The target was a carrier domain-containing protein from Actinomadura, possibly a single domain of it: MSNAELGTADEFLTEMEDIYADLKQVRRSIRLGDVIAKDLGVDSLDALEMLVVLENTYGVTLVGNPQVAAVETVGDLHTLLGALTGARA

The starting binder was a 123-residue nanobody: QVQLVESGGGLVQAGGSLRLSCAASESISSFAAMGWFRQAPGPEREFVATIVIRSGRTYYRNSVKGRFTISRDNAKNTVYLQMNNMKPEDTAVYYCAAFSPGENALNLLPDYWGQGTQVTVSS

The predicted pose of the binder on its target:
């Protein structure tokens, strides 16, 4: 599989809703301001799975990347992915 | 003080197989997950595979899916990486790592690392 290009914020939110549905077995709307741990209820094992999915989708390093520690919101994650995919060009 | 010791690295021809082992000095049941990372020449270690210790669920970097298999043996406190159909791109130092994630869900830095074992795939 080839690496995807990061989409707009709206496209990313749709992707996150699909990932969340697989993680939690329910669908919900997700917003850039949602705090991943608190508002979405993502625990550490959920986060591992989520980061692996995103890492595989975009061809970037997230698991074990110290920059991920600064991510709180879905918008923060989109911003980090933008920086990481831009650096790979 | 947990120690992780990798073994099984070496030289292999493209298309060949190697099996890496990571022996932990304590019970691996105390970790949430263990995994393998690798570093080619360059500054970054990349994720290869993880296993959730309690459930046995596994996750892989796409470039190794179907070729590499992570497994565990709780009785031996050991995690394995079976690497089949190896490619020159798999050449790297391979590191075993263990995670004990805290309350910050996104802080997925491993708590412990092994010393690394060199894997070289000749074309």
């Amino acid at each position: 599989m080839s690496n995807a290009e990061l989409g707009t914020a709206d496209e990313f939110l749709t992707e996150m809703e699909d990932i969340y549905a697989d993680l939690k077995q329910v669908r919900r709307s997700i917003r850039l301001g949602d705090v991943i741990a608190k508002d979405l209820g993502v625990d550490s094992l959920d986060a591992l799975e989520m980061l692996v999915v995103l890492e595989n989708t975009y061809g970037v390093t997230l698991v074990g990347n110290p920059q991920v520690a600064a991510v709180e919101t879905v918008g923060d994650l989109h911003t980090l992915l933008g920086a990481l995919t831009g650096a790979r060009a | 003080q947990v120690q992780l010791v990798e073994s099984g690295g070496g030289l292999v021809q493209a298309g060949g197989s190697l099996r890496l082992s990571c022996a932990a000095s304590e019970s691996i049941s105390s970790f949430a997950a263990m995994g393998w990372f690798r570093q080619a020449p360059g500054p970054e270690r990349e994720f290869v595979a993880t296993i959730v210790i309690r459930s046995g669920r596994t996750y892989y970097r796409n470039s190794v899916k179907g070729r590499f298999t992570i497994s565990r043996d709780n009785a031996k406190n050991t995690v394995y990486l079976q690497m089949n159909n190896m490619k020159p791109e798999d050449t790297a130092v391979y590191y075993c790592a263990a995670f004990s994630p805290g309350e910050n869900a996104l802080n997925l830095l491993p708590d412990y690392w092994g010393q690394g074992t060199q894997v070289t795939v000749s074309s």

The site was largely helical, with the target's hydrophobic Leu45, Leu48, Leu51 and Val52 lying among the acidic Asp43, Glu49 and Glu55, beside a loop carrying Val63 and Gly64. The nanobody met it mainly through its framework and its CDR2 and CDR3 loops. Numbering is sequential along each chain and follows no antibody scheme. All structures and outcomes were computed, and none was confirmed by experiment.

The first trial, R57Y+P110D, replaced CDR2's Arg57, salt-bridged to target Glu49, and CDR3's Pro110, which had no stable contact. Against the start, the variant was predicted to be a far weaker binder. Neither new residue engaged the target, and binder Leu108 left target Ala47, Leu48 and Leu51. Both the lost charge pair and a loosened CDR3 may have contributed.

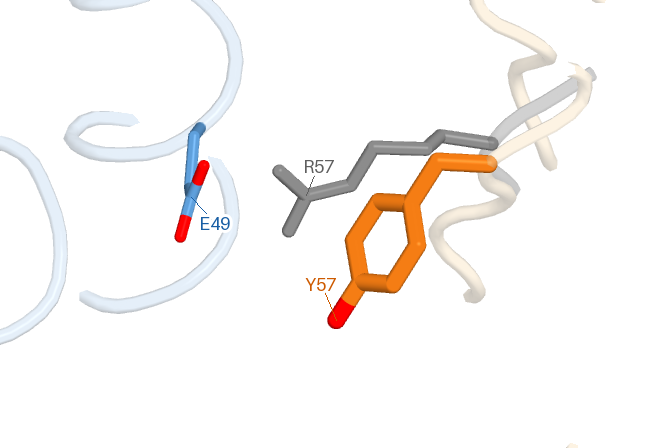
R57Y is shown near target Glu49, with the old side chain gray, the new one orange and the target blue. These views use one predicted model apiece and draw its polar contacts as dashes; the discussion ignores those that don't recur across predictions.

Y59H+G102F altered CDR2's Tyr59, which hydrogen-bonded to target Glu49 and lay against it and target Val52, and CDR3's Gly102, whose backbone bonded to target Ser44. The edits spared predicted affinity. Both hydrogen bonds vanished, but the new rings rested on the same partners, so packing may have sufficed.

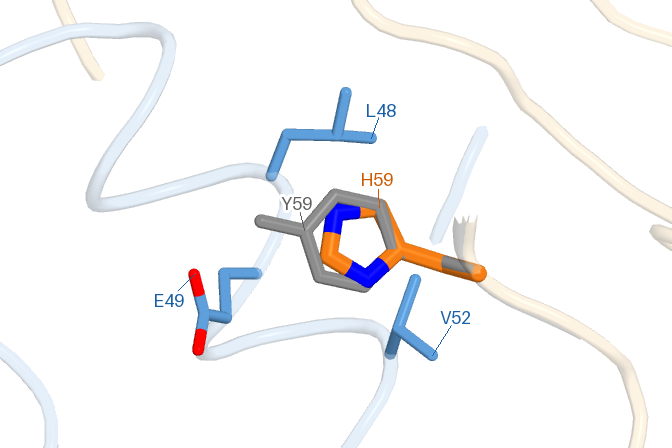
Y59H is shown with target Leu48, Glu49 and Val52.

Y59F+N104Q+A105H revisited Tyr59 along with CDR3's Asn104, which grazed target Ser44 and Ala69, and Ala105, which met target Asp43. This binder was expected to grip about as tightly as the start. Phe59 kept the ring's packing, His105 reached target Ala37, and binder Leu108 gained a backbone hydrogen bond with target Gly64. The tyrosine hydroxyl seemed dispensable.

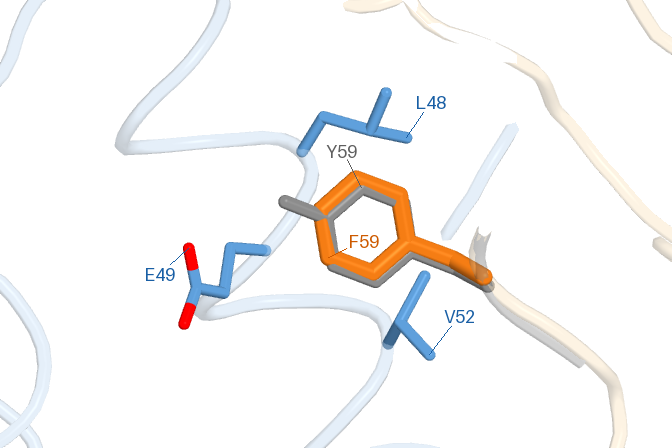
Y59F is shown with target Leu48, Glu49 and Val52.

N104T+A105N+L109Y changed the same CDR3 pair and nearby Leu109, which rested on target Gly64 and Pro66. Following these edits, modelled binding was about as tight as before. Thr104 and Asn105 only brushed the target, Tyr109 kept the leucine's partners, and the Leu108 backbone bond reappeared, perhaps offsetting the lost contact with target Asp43.

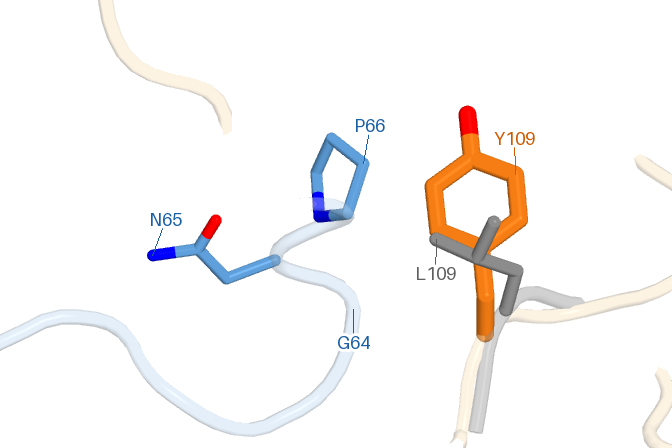
L109Y is shown with target Gly64, Asn65 and Pro66.

N104T+L109V again replaced the lightly engaged Asn104 and shortened the leucine over target Gly64 and Pro66. With both included, the binder was predicted to track the start closely. Thr104 grazed target Ser44, Val109 retained target Pro66, and the Leu108 backbone bond formed again. A smaller hydrophobic residue was apparently enough.

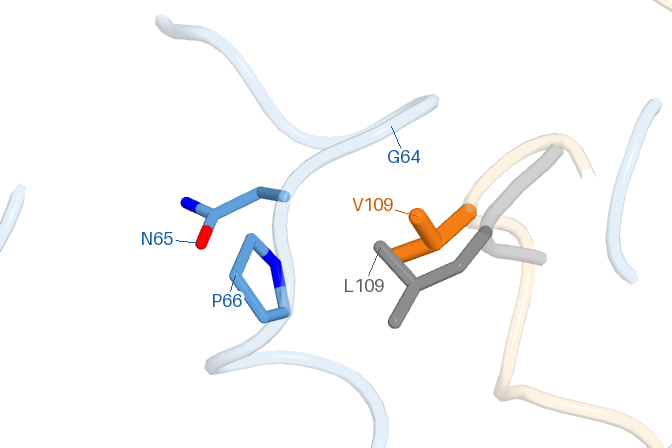
L109V is shown with target Gly64, Asn65 and Pro66.

R57Y+Y59N replaced both CDR2 residues bonded to target Glu49. Relative to the start, this was computed to be the weaker binder. Tyr57 merely leaned on that glutamate, and Asn59 kept only target Val52. Leaving the carboxylate without either polar partner probably carried a cost.

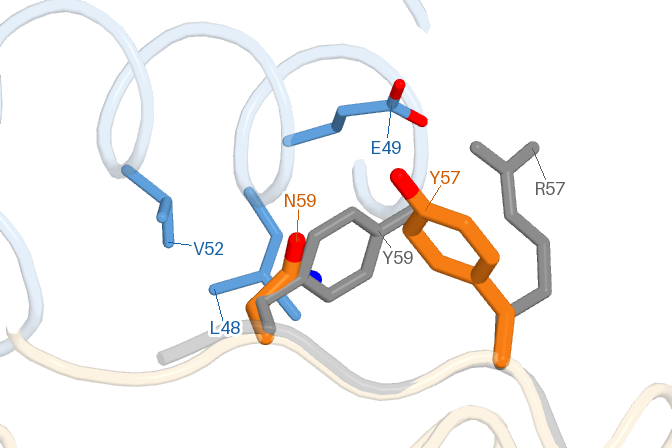
R57Y+Y59N is shown with target Leu48, Glu49 and Val52.

V52Y+L106R+L109F changed CDR2's Val52, on target Leu45; CDR3's Leu106, on target Ile36 and Val71; and Leu109. The edits severely compromised predicted affinity. Tyr52 hydrogen-bonded to the target backbone at Leu45 and Glu49, Arg106 traded its hydrophobic partners for a salt bridge with target Glu72, and Phe109 kept only target Gly64. Crowding at position 52 or lost nonpolar packing may have outweighed the new bonds.

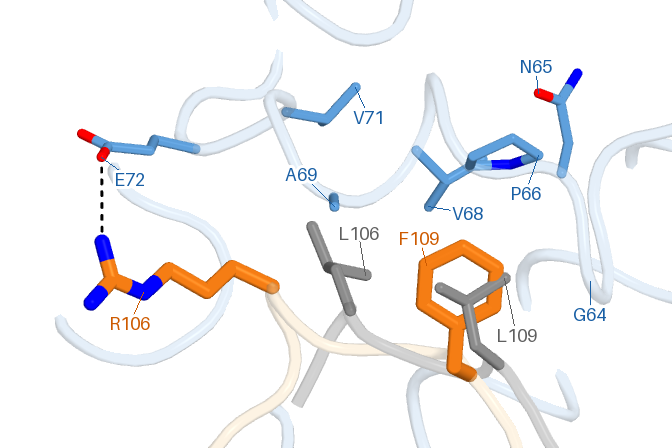
L106R+L109F is shown with target Gly64, Pro66, Val71 and Glu72.

T50D+Y59E put acids in place of CDR2's Thr50, which touched target Leu48, and Tyr59, the partner of target Glu49. The binder was expected to grip more loosely than the start. Asp50 still met target Leu48, binder Leu108 lost it, and Glu59 sat close to target Glu49. Like-charge repulsion and a charge against leucine were plausible causes.

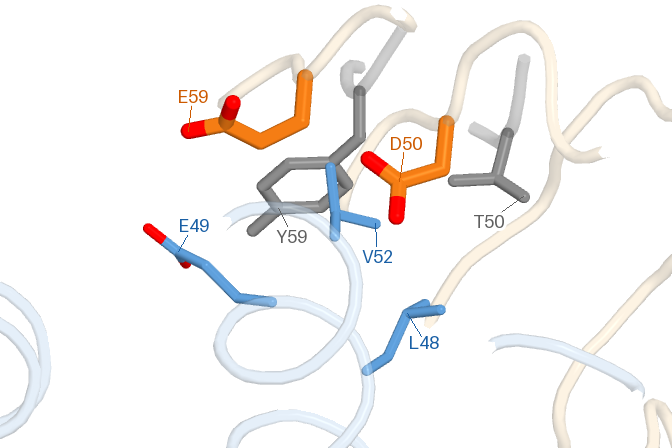
T50D+Y59E is shown with target Leu48, Glu49 and Val52.

P101E+A105P exchanged CDR3's Pro101, which skimmed target Ser44, and Ala105, on target Asp43. Afterwards, predicted binding was about as tight as the start's. Glu101 found no lasting partner, while Pro105 added target Ala37. Further contacts formed elsewhere without evident benefit, and the start remained the best design so far.

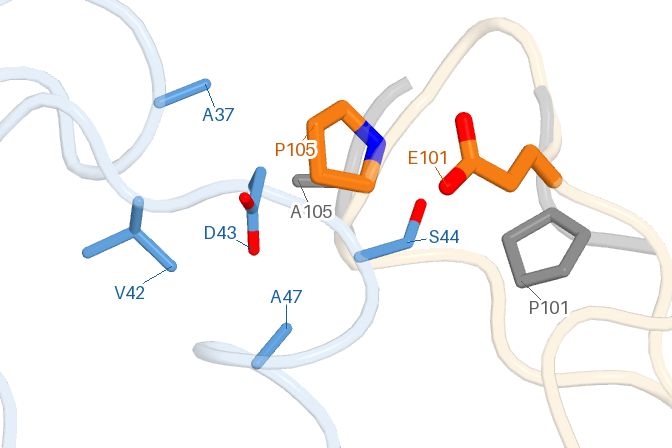
P101E+A105P is shown with target Ala37, Asp43 and Ser44.

A32F+R54K enlarged CDR1's Ala32, which scarcely reached target Leu45, and swapped CDR2's unengaged Arg54. With these edits, the binder was predicted to outbind the start, and it became the best design so far. Phe32 covered target Ser44 and Leu45, while Lys54 stayed free. The new packing was the likelier cause, though not isolated, and it came at the expense of binder Tyr59's hydrogen bond and some packing by Thr50 and Leu108.

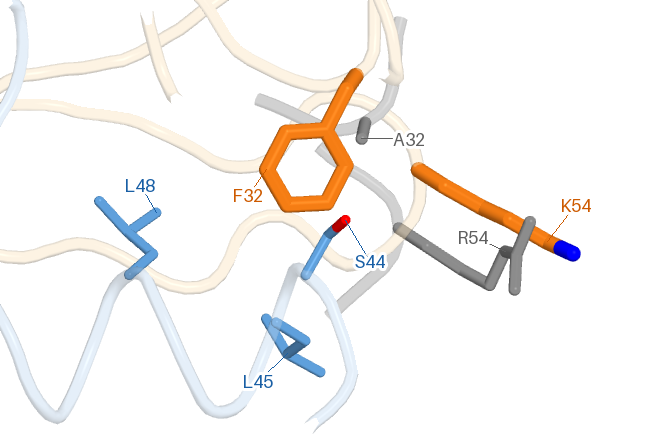
A32F+R54K is shown with target Ser44, Leu45 and Leu48.

On that background, F32D+L109S replaced the new ring and Leu109, which now spanned target Gly64, Asn65 and Pro66. Versus the best design so far, the variant was modelled as the weaker binder. Asp32 hydrogen-bonded to target Ser44 but left Leu45, and Ser109 made only glancing contact. Lost hydrophobic surface probably mattered more than the return of the contacts surrendered in the previous trial.

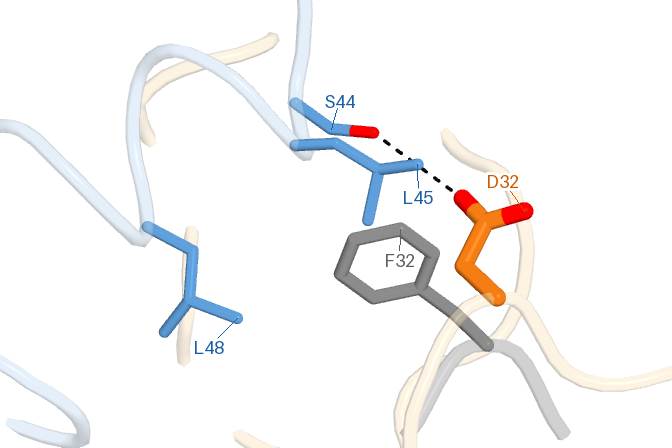
F32D is shown with target Ser44, Leu45 and Leu48.

F32N+L109W replaced the same two packing residues with an amide and a large ring. The pair reduced predicted affinity. Asn32 bonded to target Ser44 and touched Leu45, while Trp109 lay on target Gly64 and Pro66. A hydrogen bond again seemed a poor substitute for the phenyl ring, although the tryptophan may have shared the blame.

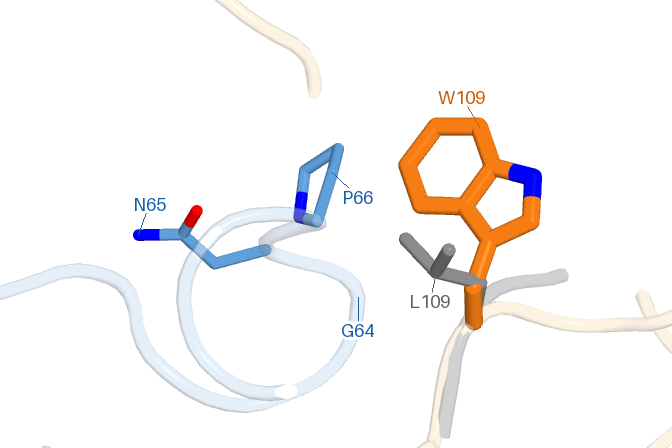
L109W is shown with target Gly64, Asn65 and Pro66.

V52Y+A105L enlarged binder Val52, on target Leu45, and Ala105, on target Asp43. The expected grip was far looser than that of the best design so far. Tyr52 again bonded to the target backbone, and Leu105 added target Ala37 and Ser44, but binder Tyr59 lost target Leu48 and binder Phe99 lost target Val63. A second large loss involving Tyr52 suggested that its bulk disturbed the fit.

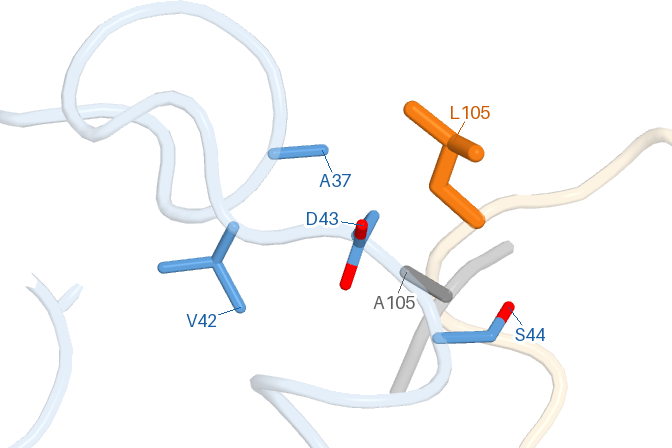
A105L is shown with target Ala37, Val42, Asp43 and Ser44.

V52L+N104W+N107T changed that valine together with CDR3's Asn104, now hydrogen-bonded to the backbone of target Ala69, and Asn107, which rested on the same alanine. Following these edits, the binder was predicted to bind less tightly. Leu52 and Thr107 kept their partners, while Trp104 gave up the bond and met target Ala37. That loss or the extra bulk at position 52 could have been responsible.

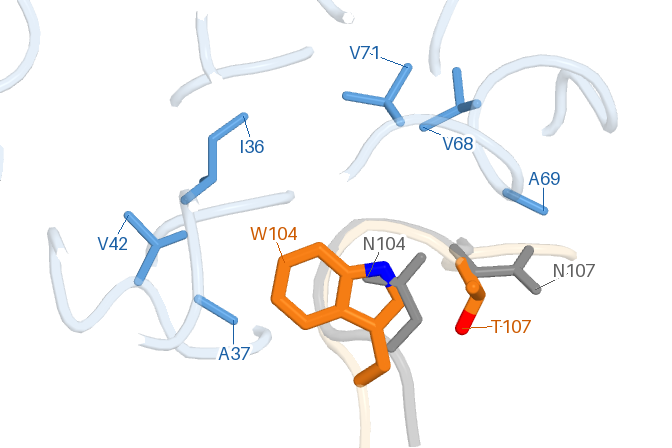
N104W+N107T is shown with target Ile36, Ala37, Ala69 and Val71.

A105P+N107D+L109V altered the CDR3 contacts with target Asp43, Ala69 and the Gly64 to Pro66 stretch, respectively. With all three included, the binder was computed to outbind the best design so far, and it was carried forward. Pro105 added target Ala37, Asp107 stayed on target Ala69, and Val109 held only target Pro66. Proline may have stiffened the loop, but A105P and L109V had each appeared in neutral trials, and the contacts singled out no cause.

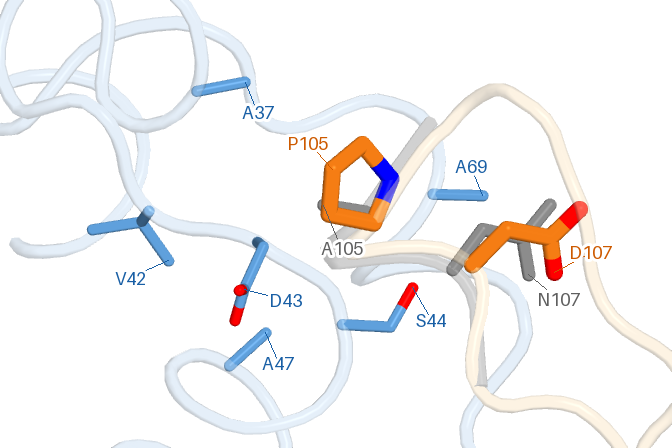
A105P+N107D is shown with target Ala37, Asp43 and Ala69.

F32L+G102Y replaced Phe32, by then lying on target Ser44, Leu45 and Leu48, and Gly102, which no longer had a stable contact. The variant was predicted to be about as good a binder and was not retained. Leu32 kept target Ser44 and Leu45, and Tyr102 brushed the serine. Position 32 seemed to need hydrophobic bulk more than aromaticity.

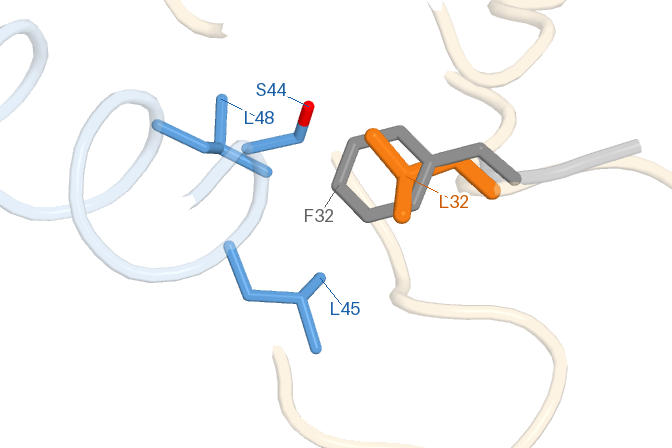
F32L is shown with target Ser44, Leu45 and Leu48.

F32Q+Y59H+F99S changed Phe32 again; Tyr59, on target Leu48, Glu49 and Val52; and CDR3's Phe99, which grazed target Val63. The edits lowered predicted affinity. Gln32 bonded to target Ser44 but lost Leu48, His59 kept its partners, Ser99 was disengaged, and binder Leu108 lost its backbone bond to target Gly64. Since His59 had been tolerated earlier, the polar residues at 32 and 99 were the likelier causes.

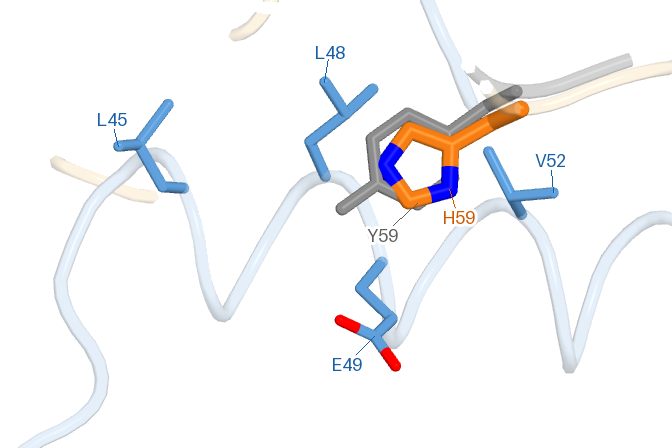
Y59H is shown with target Leu45, Leu48, Glu49 and Val52.

F99I+G102S replaced Phe99, at the edge of target Val63, and the unengaged Gly102. The binder was expected to grip more tightly than the best design so far, and both edits were kept. Ile99 made no lasting contact and Ser102 only skimmed target Ser44, so the contacts did not explain the gain.

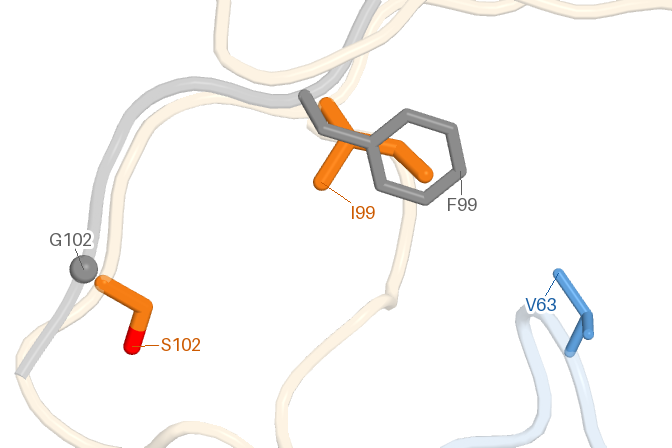
F99I+G102S is shown with target Val63.

L106F+L108N changed CDR3's Leu106, on target Ile36 and Val71, and Leu108, on target Leu48. Modelled binding was then less tight. Phe106 spread onto target Ala47, Met50, Leu51 and Val68 but left Val71, while Asn108 turned to target Val63 and bonded to the Gly64 backbone. Binder Asp107 also lost target Ala69. The ring may have shifted the loop, or the amide may have been a poor exchange for leucine packing.

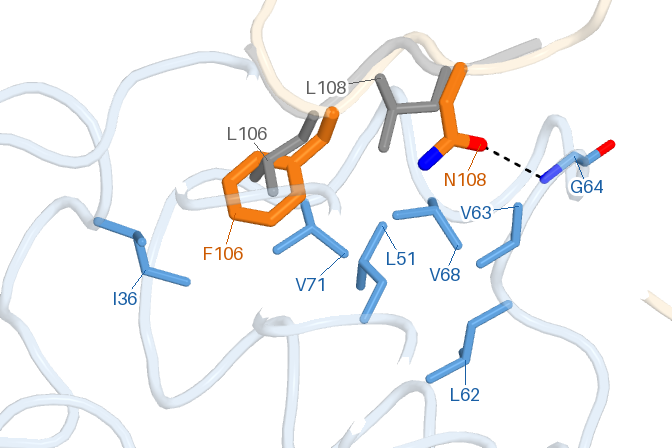
L106F+L108N is shown with target Ile36, Leu51, Val63, Gly64, Val68 and Val71.

The best design overall carried A32F+R54K+F99I+G102S+A105P+N107D+L109V and was predicted to bind far better than the start: QVQLVESGGGLVQAGGSLRLSCAASESISSFFAMGWFRQAPGPEREFVATIVIKSGRTYYRNSVKGRFTISRDNAKNTVYLQMNNMKPEDTAVYYCAAISPSENPLDLVPDYWGQGTQVTVSS

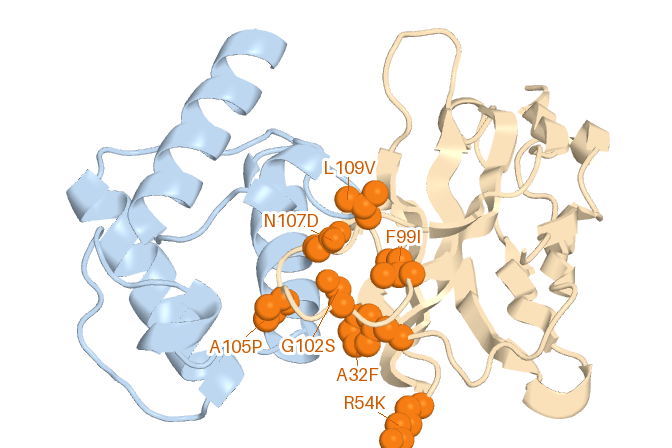
The final complex is shown with the target pale blue, the binder pale orange and the side chains that differ from the start as orange spheres.

The predictions favored hydrophobic coverage of the target's helical leucines, with polar contacts around it, although no edit was tested alone. On the binder, this meant phenylalanine or leucine at 32, a compact valine at 52, arginine at 57 opposite target Glu49, and a ring at 59. In CDR3, they favored leucines at 106 and 108, facing target Ile36, Val71 and Leu48, with Asn104 bonded to target Ala69. The combination of Pro105, Asp107 and Val109 was also preferred, as was Ile99 with Ser102. The binder's framework residues Phe37, Glu44, Phe47, Tyr60 and Asn62 completed the interface but were never varied. The predictions disfavored designs with polar residues at 32 or 108, larger ones at 52 or 106, tyrosine in place of Arg57, or acids facing target Leu48 and Glu49, even when new hydrogen bonds formed.